Substitutions in an antibody Fv modelled against an excisionase family DNA-binding protein

The starting design is an antibody Fv of 228 residues that sits against a group of helices and neighbouring loops of its target, an excisionase family DNA-binding protein from Desulfobulbus. The target sequence may represent only one domain of that protein. All structures here are models, and every statement about binding is a prediction drawn from them, not a measurement.

Target sequence: MSILNQKYITYAEAQELYSVGRSRLQRLVVNGVIEAYRPGKETLLDSASLHIWFQSTKIKPVARRGRPRRNAPRK

Starting design: VH: EVQLQQSGVELVRAGSSVKMSCKASGYTFTNHPMNWVKQRPGQGLEWIGYNKIEADSTTYNEKFKGKTTLTVDKSSNTAYMQLRSLTSEDSAVYFCARRRSFRHGDPREYWGQGTTLTVSS VL: DIQMTQIPSSLSASLGDRVSISCRASQDIDHVLNWYQQKPDGTIKLLIYFTNNLQSGVPSRFSGSGSGTDYSLTISNLEQEDIATYFCQQALSKPATFGGGTKLEIK

Here is the predicted structure of the unmutated complex.
């Protein structure tokens, strides 16, 4: 049931799970930031690399440093 | 223990070619892309390209496409970089670096010791 | 190509100090920012990947932060072994590109 237990997930699953737009995911995949694999017609994303990248976008509790923009989950 | 052992110092004449090696050990060679990086004296680092060994593909920084050829020999776990038409601008230290692979459960990046190339006129 | 501007180019500090190195990208690099250390003997290793993830074995006195175009590396409680040149690198867009480096010396 949990997508987090899948080694590979689709673009649609990644967009739903992380609320990140398809074009942003595609940029990460094209440049090898998120590993991907295409056994048939559908591209599958490596869930581990995606998760680790996503965690780097989280807002930190300490805000003494000004940040350029508030970080929020994206669709 | 992961190790990347690069070939020794190269002294070559301008206009010639050189082929340097990067022998990998301590991991599954095909699971990790191999990067190549150039460092000129007193300057920063430039990414040259990589071999995605699992996919039998090579990607180059456009700046280096006419200058370099990146190959691998899977039977000896060795990556190679050939530089051609050498000029003084090619005098540098060249590094190989094993890219991490999250999907193979190995997020560590390792660098070779570097190969120093000096091009004489 | 994405240009990486690294400031300062050199830095002199005392043991135990807290120092920060700034790295600015010419466009949004979406947290795909790495930090490298080059020791005086020329050896290079990865310190931090994806802005703030320490590679295993890297001391916790190293930390990274940033978003968008602005990123930083902080070294707290500076030690003698931290004498090195530090480079940032964006790896979002090919070609991956590096900052010009920051040479750290202990006075």
């Amino acid at each position: 049931m949990s997508i987090l237990n899948q080694k590979y997930i689709t673009y649609a699953e990644a967009q739903e799970l992380y609320s990140v737009g398809r074009s942003r995911l595609q940029r990460l995949v094209v440049n090898g930031v998120i590993e991907a694999y295409r056994p048939g017609k559908e591209t599958l994303l490596d869930s581990a690399s995606l998760h680790i990248w996503f965690q780097s976008t989280k807002i930190k509790p300490v805000a003494r440093r000004g940040r350029p923009r508030r970080n929020a989950p994206r669709k | 223990e992961v190790q990347l052992q690069q070939s020794g110092v190269e002294l070559v004449r301008a206009g010639s070619s050189v082929k340097m090696s990067c022998k990998a050990s301590g991991y599954t060679f095909t699971n990790h892309p191999m990067n190549w990086v150039k460092q000129r004296p007193g300057q920063g680092l430039e990414w040259i390209g990589y071999n995605k060994i699992e996919a039998d593909s090579t990607t180059y920084n456009e700046k280096f496409k006419g200058k370099t050829t990146l190959t691998v020999d899977k039977s000896s776990n060795t990556a190679y970089m050939q530089l051609r038409s050498l000029t003084s601008e090619d005098s540098a230290v060249y590094f190989c670096a094993r890219r991490r692979s999250f999907r193979h459960g190995d997020p560590r990046e390792y660098w070779g010791q570097g190969t120093t190339l000096t091009v004489s006129s | 190509d994405i240009q990486m501007t690294q400031i300062p180019s050199s830095l002199s500090a005392s043991l135990g100090d807290r120092v920060s190195i700034s790295c600015r990208a010419s466009q949004d690099i979406d947290h795909v920012l790495n930090w490298y250390q080059q020791k005086p003997d020329g050896t290079i290793k990865l310190l931090i990947y994806f802005t703030n993830n320490l590679q295993s074995g890297v001391p916790s006195r190293f930390s990274g932060s940033g978003s968008g175009t602005d990123y930083s590396l902080t070294i707290s409680n500076l030690e003698q072994e931290d004498i090195a040149t530090y480079f940032c690198q964006q790896a979002l867009s090919k070609p991956a590109t590096f900052g010009g480096g920051t040479k750290l010396e202990i006075k």

Numbering runs sequentially along each chain and follows no antibody scheme. Binder residues are marked VH or VL, and residues with neither mark belong to the target.

The heavy chain engages the target through CDR-H3. VH Arg99 hydrogen bonds to the backbone of Gly32, while VH Phe102 rests against helical Ser49 and Ile52 and bonds through its backbone to Glu35. VH Arg103 forms a salt bridge with Glu35, lies against Asp46 and makes hydrogen bonds with Lys7 and Tyr8.

The light chain uses all three of its CDRs. VL Asp30 pairs with Arg24 and contacts Trp53, VL His31 lies over Ser56 and Thr57, and VL Val32 meets Val33. VL Phe50 covers a hydrophobic patch formed by Val33, Ile52 and Trp53. In CDR-L3, VL Leu92 leans on Arg27 and bonds through its backbone to Asn31, and VL Lys94 makes hydrogen bonds with Val30 and Asn31. Each trial is built on and compared with the reference, meaning the best design up to that point, initially the starting design.

Trial 1 combines VL Phe50Leu in CDR-L2 with VL Ala91Trp in CDR-L3, and predicted binding is essentially unchanged. The smaller leucine keeps the contacts with Ile52 and Trp53 but gives up Val33. The tryptophan settles against that same valine, which the alanine only grazed. Elsewhere, VH Arg103 gains contact with Tyr37, and VL Asn52 bonds to the backbone of Ser56. One hydrophobic side chain appears to take over from another at Val33, which may explain the even result. The starting design remains the reference.

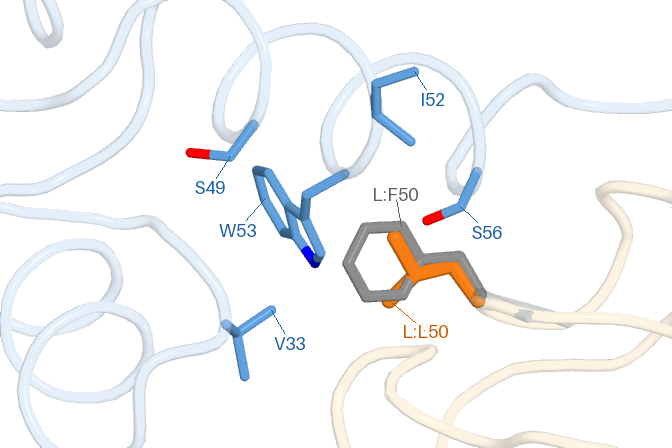
VL Phe50Leu is shown near target Val33, Ile52 and Trp53, with the old side chain gray, the new one orange and target residues blue, as in all close-ups. These views use one predicted model apiece and draw its polar contacts as dashes; only those that persist from model to model count as bonds in the text.

Trial 2 introduces VL His31Ile, VL Asn52Ile and VL Ser93Thr, one in each light-chain CDR, and predicted affinity rises. VL Ile31 retains the histidine's contacts with Ser56 and Thr57 and also reaches Trp53, whose indole ring is a natural partner for an aliphatic side chain. VL Ile52 rests on Ser56, which the asparagine only brushed, and neighbouring VL Asn53 gains a hydrogen bond to that serine. VL Thr93, like the serine before it, stays at the margin near Asn31. Closer packing along the helix is a plausible source of the gain, although no single substitution can be credited. All three are carried forward.

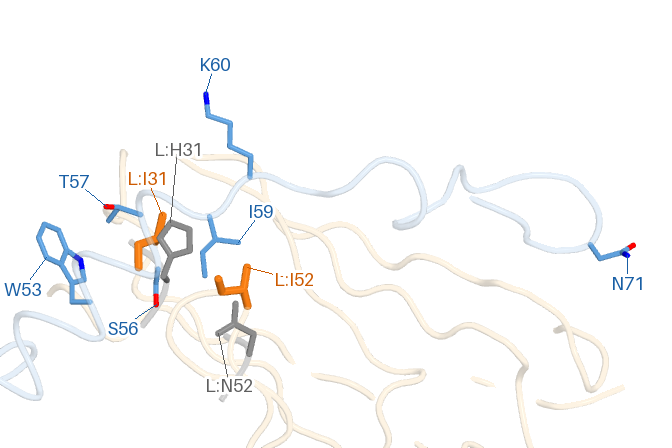
VL His31Ile and VL Asn52Ile are shown with target Trp53, Ser56, Thr57 and Ile59.

Trial 3 makes the single substitution VL Lys94Ile in CDR-L3, and predicted binding is much stronger. In the reference, the lysine has only glancing contact with Val30, Asn31 and Gly32, whereas the isoleucine fits against Val30 and Asn31. A compact nonpolar side chain probably suits the exposed valine better than a flexible, charged one. The whole pose also shifts: VH Arg99 now hydrogen bonds to both the backbone and the side chain of Asn31, VH Phe102 reaches Ala48, and VL Leu92 loses its backbone bond to Asn31. Some of the benefit may therefore come from reseating the Fv. This design becomes the reference.

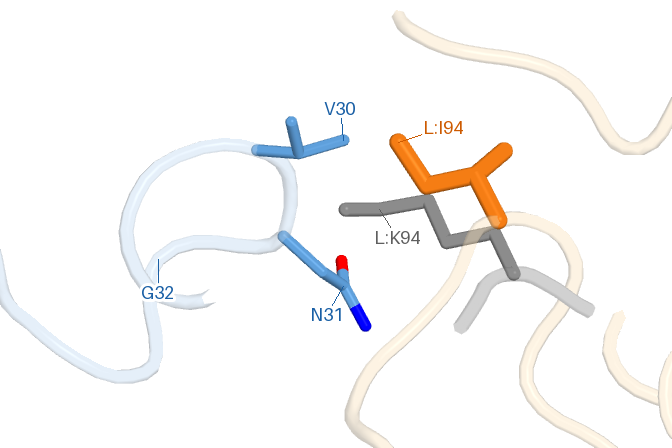
VL Lys94Ile is shown beside target Val30, Asn31 and Gly32.

In trial 4, VH Ser101Lys and VH Phe102His are made together in CDR-H3, and predicted affinity falls sharply. The serine sits at the fringe of Glu35, and the phenylalanine lies on Ala48, Ser49 and Ile52. The variant has no reliable modelled pose, so its new contacts cannot be described. Histidine is smaller and more polar than phenylalanine and may suit this largely nonpolar surface poorly, but the lysine could also be responsible, despite the acidic residue nearby. Neither is kept.

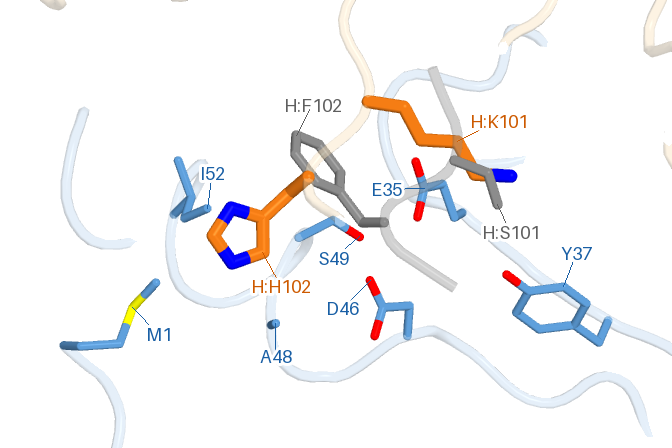
VH Ser101Lys and VH Phe102His are shown with target Glu35, Ala48, Ser49 and Ile52.

Trial 5 pairs VH Phe102Ser with VL Phe50Val, a combination predicted to weaken binding greatly. In the reference, both rings touch target Ile52, with VH Phe102 also covering Ala48 and Ser49, and VL Phe50 covering Val33, Trp53 and Ser56. Two much shorter side chains would presumably leave this surface poorly covered, and the variant cannot be placed on the target with confidence. This trial does not separate the two effects, and the reference stands.

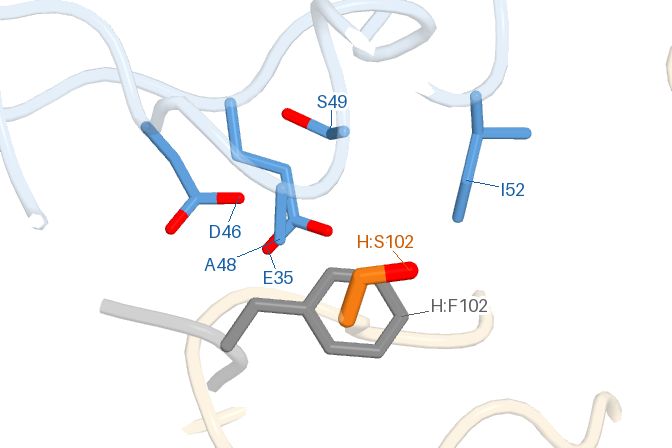
VH Phe102Ser is shown with target Ala48, Ser49 and Ile52.

Trial 6 tests VH Arg103His with VL Asp30Ser, and the pair is expected to hurt binding severely. The arginine hydrogen bonds with Lys7 and Tyr8 and lies against acidic Glu35 and Asp46. The aspartate, in CDR-L1, forms the salt bridge with Arg24 and contacts Trp53. Histidine lacks the reach and dependable positive charge of arginine, and serine cannot form a salt bridge, so charge complementarity is probably lost at both places. No credible pose emerges to show which matters more, and both substitutions are dropped.

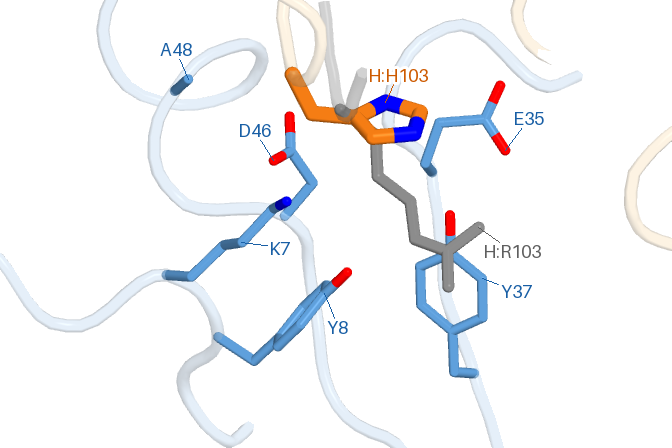
VH Arg103His is shown among target Lys7, Tyr8, Glu35 and Asp46.

With VH Arg99Asn and VL Asp28Ser in trial 7, predicted binding is far weaker. VH Arg99 bonds to the backbone and side chain of Asn31, and the much shorter asparagine may be unable to span that distance. VL Asp28, in CDR-L1, bonds to Arg27 through its backbone, which serine could in principle still do. This makes the loss of the arginine the likelier cause, but the pose is uncertain and neither substitution is tested alone. The reference is retained.

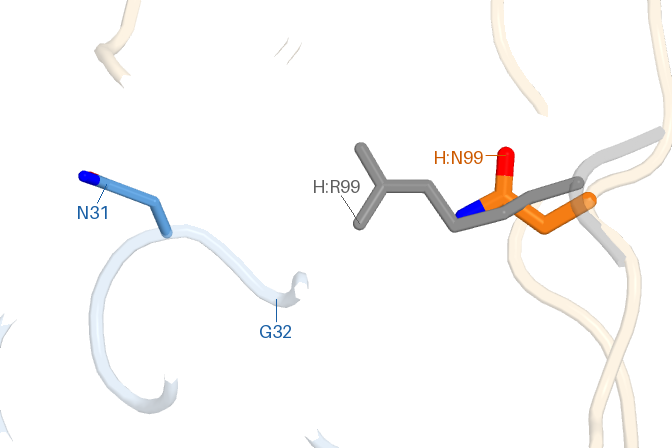
VH Arg99Asn is shown next to target Asn31 and Gly32.

Trial 8 changes only VL Leu92Asp in CDR-L3, and predicted affinity drops steeply. The leucine rests against Arg27 and Leu28 on a target helix. An aspartate might seem a good partner for the arginine, yet the variant finds no dependable binding position. The likely inference is that this site needs nonpolar contact with Leu28, which a short polar side chain cannot supply. The leucine stays.

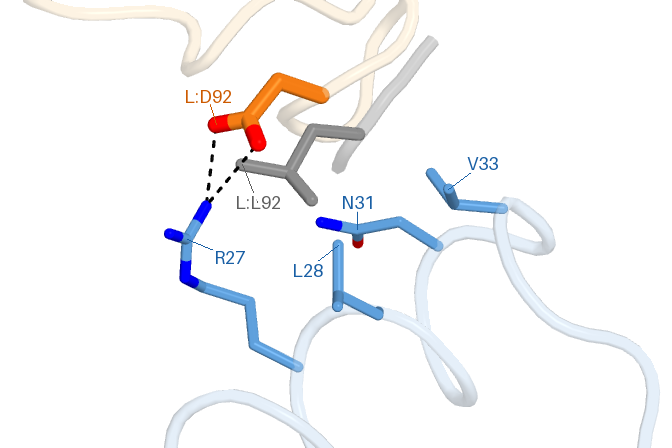
VL Leu92Asp is shown with target Arg27, Leu28 and Val33.

Trial 9 makes VH Phe102Arg alone, which is predicted to weaken binding drastically. Arginine is large, and acidic Glu35 and Asp46 are close by, but no trustworthy pose results. A flexible, charged side chain is probably a poor replacement for a hydrophobic ring on Ala48, Ser49 and Ile52. The substitution is not adopted.

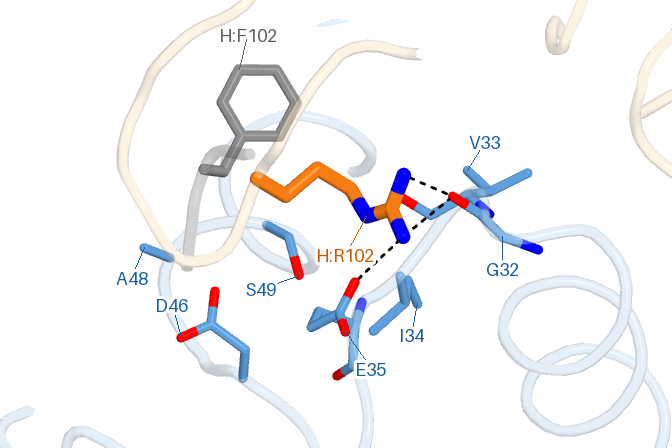
VH Phe102Arg is shown near target Glu35, Asp46, Ala48 and Ser49.

In trial 10, VH Phe102Ser is tested by itself, and predicted binding is again much weaker. Serine offers little to replace the ring's contact with Ala48, Ser49 and Ile52, and the placement of the Fv becomes uncertain. This substitution is thus sufficient for a loss like that in trial 5, which leaves the effect of VL Phe50Val unknown. The reference is unchanged.

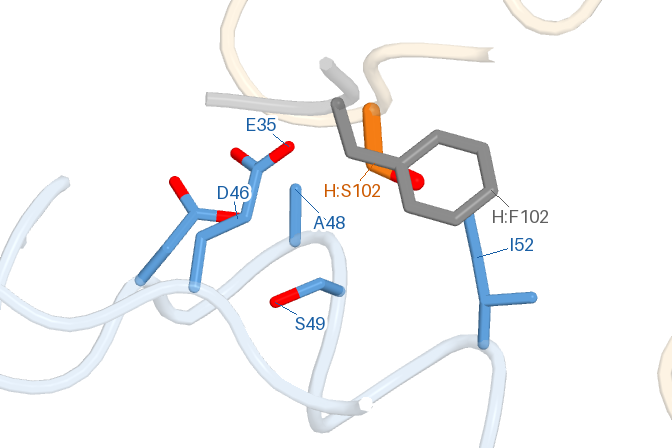
VH Phe102Ser is shown beside target Glu35, Ala48, Ser49 and Ile52.

Trial 11 applies VL Phe50Leu and VL Ala91Trp to the current reference, and the pair is expected to help binding. Where the phenylalanine touched Val33, Ile52, Trp53 and Ser56, the leucine keeps only Ile52. The tryptophan preserves the alanine's backbone hydrogen bond to Asn31 and adds side-chain contact with Val33, while VL Asp28 loses its backbone bond to Arg27. These contacts do not clearly explain the gain. The same pair was neutral in trial 1, so its value appears to depend on the intervening substitutions, perhaps through the shifted pose. Both are carried forward.

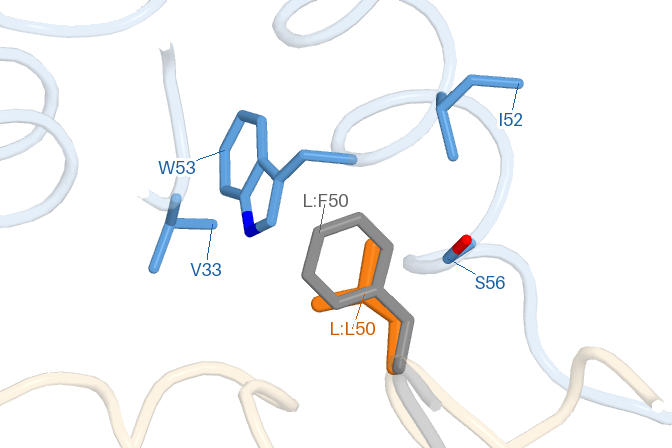
VL Phe50Leu is shown with target Val33, Ile52, Trp53 and Ser56.

Trial 12 combines VH Glu54Asp, VH Phe102Pro and VL Ile52Asn, and predicted affinity falls a long way. In CDR-H2, the glutamate had no consistent target contact, and the aspartate only skims Tyr37. The proline still meets Ala48, Ser49 and Ile52, but it has a smaller ring and no amide hydrogen, and the backbone bond to Glu35 disappears. Next to it, VH Arg103 loses its earlier hydrogen bonds with Lys7, Tyr8 and Glu35, instead bonding to Ser47 and the backbone of Lys7 and forming a salt bridge with Asp46. VL Asn52 bonds to the backbone of Ser56 and touches Lys60. Disturbance of CDR-H3 by the proline is a plausible cause, though it is not isolated. None of the three is kept.

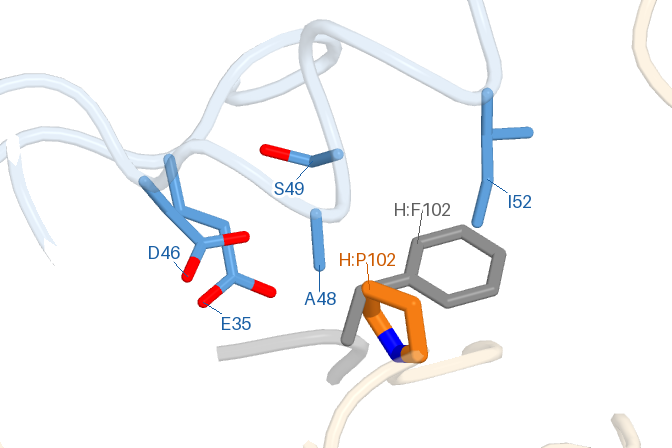
VH Phe102Pro is shown with target Glu35, Asp46, Ala48, Ser49 and Ile52.

Trial 13 makes VL Ile52Asn on its own, and predicted binding stays about level. The isoleucine's packing against Ser56 is exchanged for a hydrogen bond to that residue's backbone, and either interaction seems adequate here. This suggests that the loss in trial 12 came from the VH substitutions. The reference keeps the isoleucine.

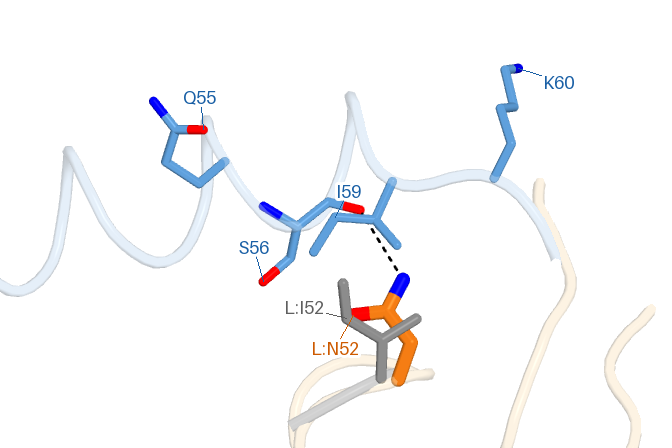
VL Ile52Asn is shown near target Gln55, Ser56 and Lys60.

Trial 14 introduces VL Leu92Ser, which is expected to hurt binding badly. The leucine lies against Leu28 in this reference, and the serine variant has no well-defined pose. Since uncharged serine fares poorly just as aspartate did, lost hydrophobic contact is a better common explanation than charge. The substitution is discarded.

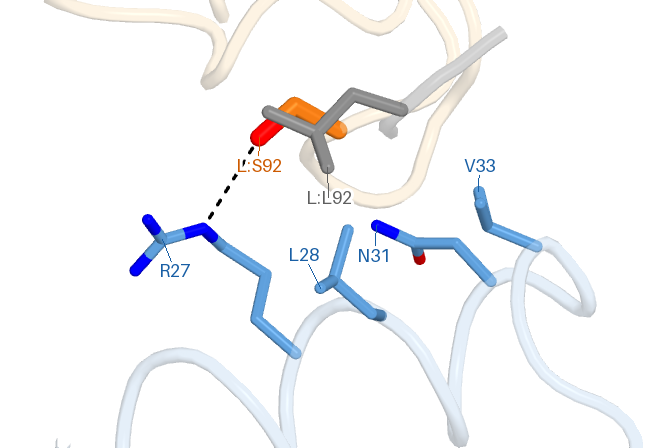
VL Leu92Ser is shown beside target Arg27, Leu28 and Asn31.

For VH Ser101Tyr with VL Asp30Tyr in trial 15, predicted binding is far weaker. The serine now hydrogen bonds to Glu35, and the aspartate pairs with Arg24 while lying against Trp53 and bonding to it through the backbone. Tyrosine removes the charge at VL position 30 and adds considerable bulk at both positions. Either effect could matter, and without a reliable pose they cannot be distinguished. The reference holds.

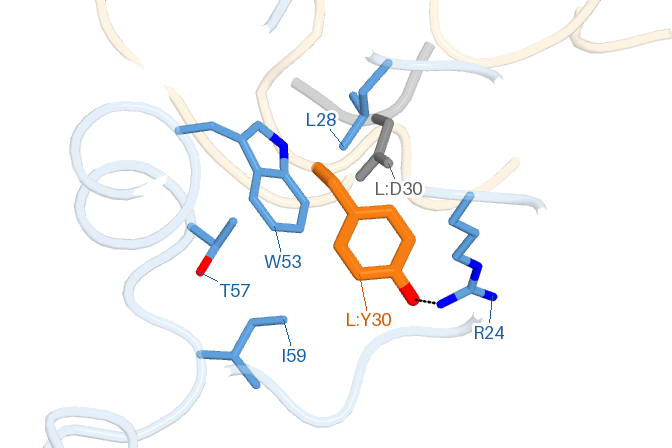
VL Asp30Tyr is shown with target Arg24, Leu28, Trp53 and Thr57.

Trial 16 makes VL Ile94Lys and VL Ala96Ser in CDR-L3, and the two are predicted to weaken binding substantially. The isoleucine fits against Val30 and Asn31, whereas the alanine only borders Asn31. The variant's position on the target is unresolved. Restoring the lysine reverses the favorable substitution of trial 3 and probably accounts for the loss, although a contribution from the serine cannot be excluded. Neither is retained.

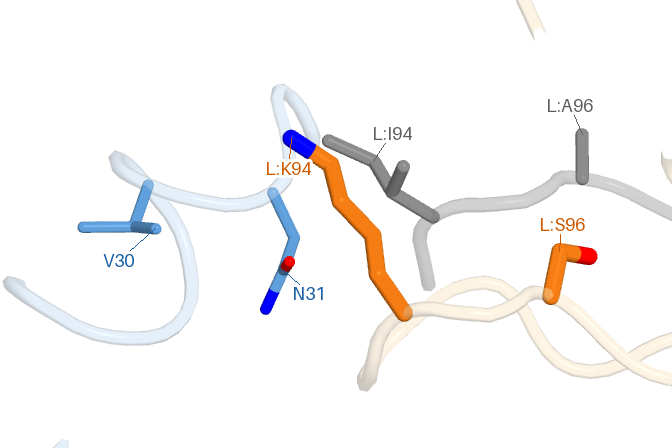
VL Ile94Lys and VL Ala96Ser are shown with target Val30 and Asn31.

The best design overall is that of trial 11, which has a confidently modelled interface and much stronger predicted binding than the starting design. It carries VL His31Ile, Phe50Leu, Asn52Ile, Ala91Trp, Ser93Thr and Lys94Ile. The VH sequence is unchanged.

Final design: VH: EVQLQQSGVELVRAGSSVKMSCKASGYTFTNHPMNWVKQRPGQGLEWIGYNKIEADSTTYNEKFKGKTTLTVDKSSNTAYMQLRSLTSEDSAVYFCARRRSFRHGDPREYWGQGTTLTVSS VL: DIQMTQIPSSLSASLGDRVSISCRASQDIDIVLNWYQQKPDGTIKLLIYLTINLQSGVPSRFSGSGSGTDYSLTISNLEQEDIATYFCQQWLTIPATFGGGTKLEIK

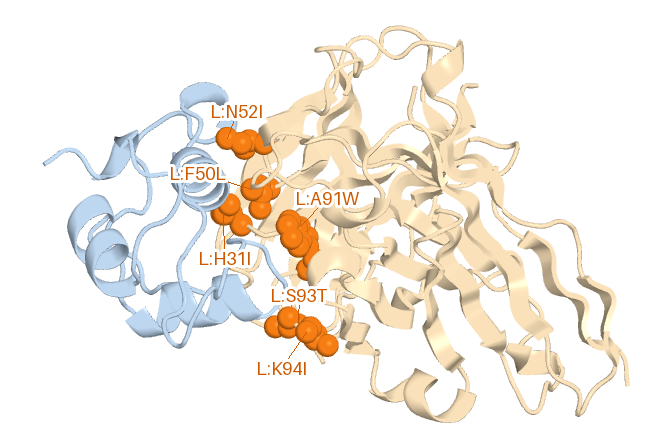
The whole final complex is shown with the target pale blue, the binder pale orange and the side chains that differ from the start as orange spheres.

For this target, the predictions favor hydrophobic side chains over its nonpolar surfaces. The clearest cases, each tested alone, are phenylalanine at VH 102 against Ala48, Ser49 and Ile52, leucine at VL 92 against Leu28, and isoleucine at VL 94 against Val30. Isoleucine at VL 31 over Trp53 is supported as part of a group, as is tryptophan at VL 91 on Val33 together with leucine at VL 50, a pair that helps only in the later background. VL 52 accepts either isoleucine or asparagine.

The predictions also favor keeping the polar contacts around these surfaces: VH Arg99 with Asn31, VH Ser101 with Glu35, VH Arg103 with Tyr8 and the acidic Glu35 and Asp46, and VL Asp30 with Arg24. These positions were changed only in combination, so their individual weight is less certain. The substitutions to avoid are those that put a small polar or charged side chain at VH 102 or VL 92, even when an opposite charge lies nearby, along with lysine at VL 94 and probably proline at VH 102.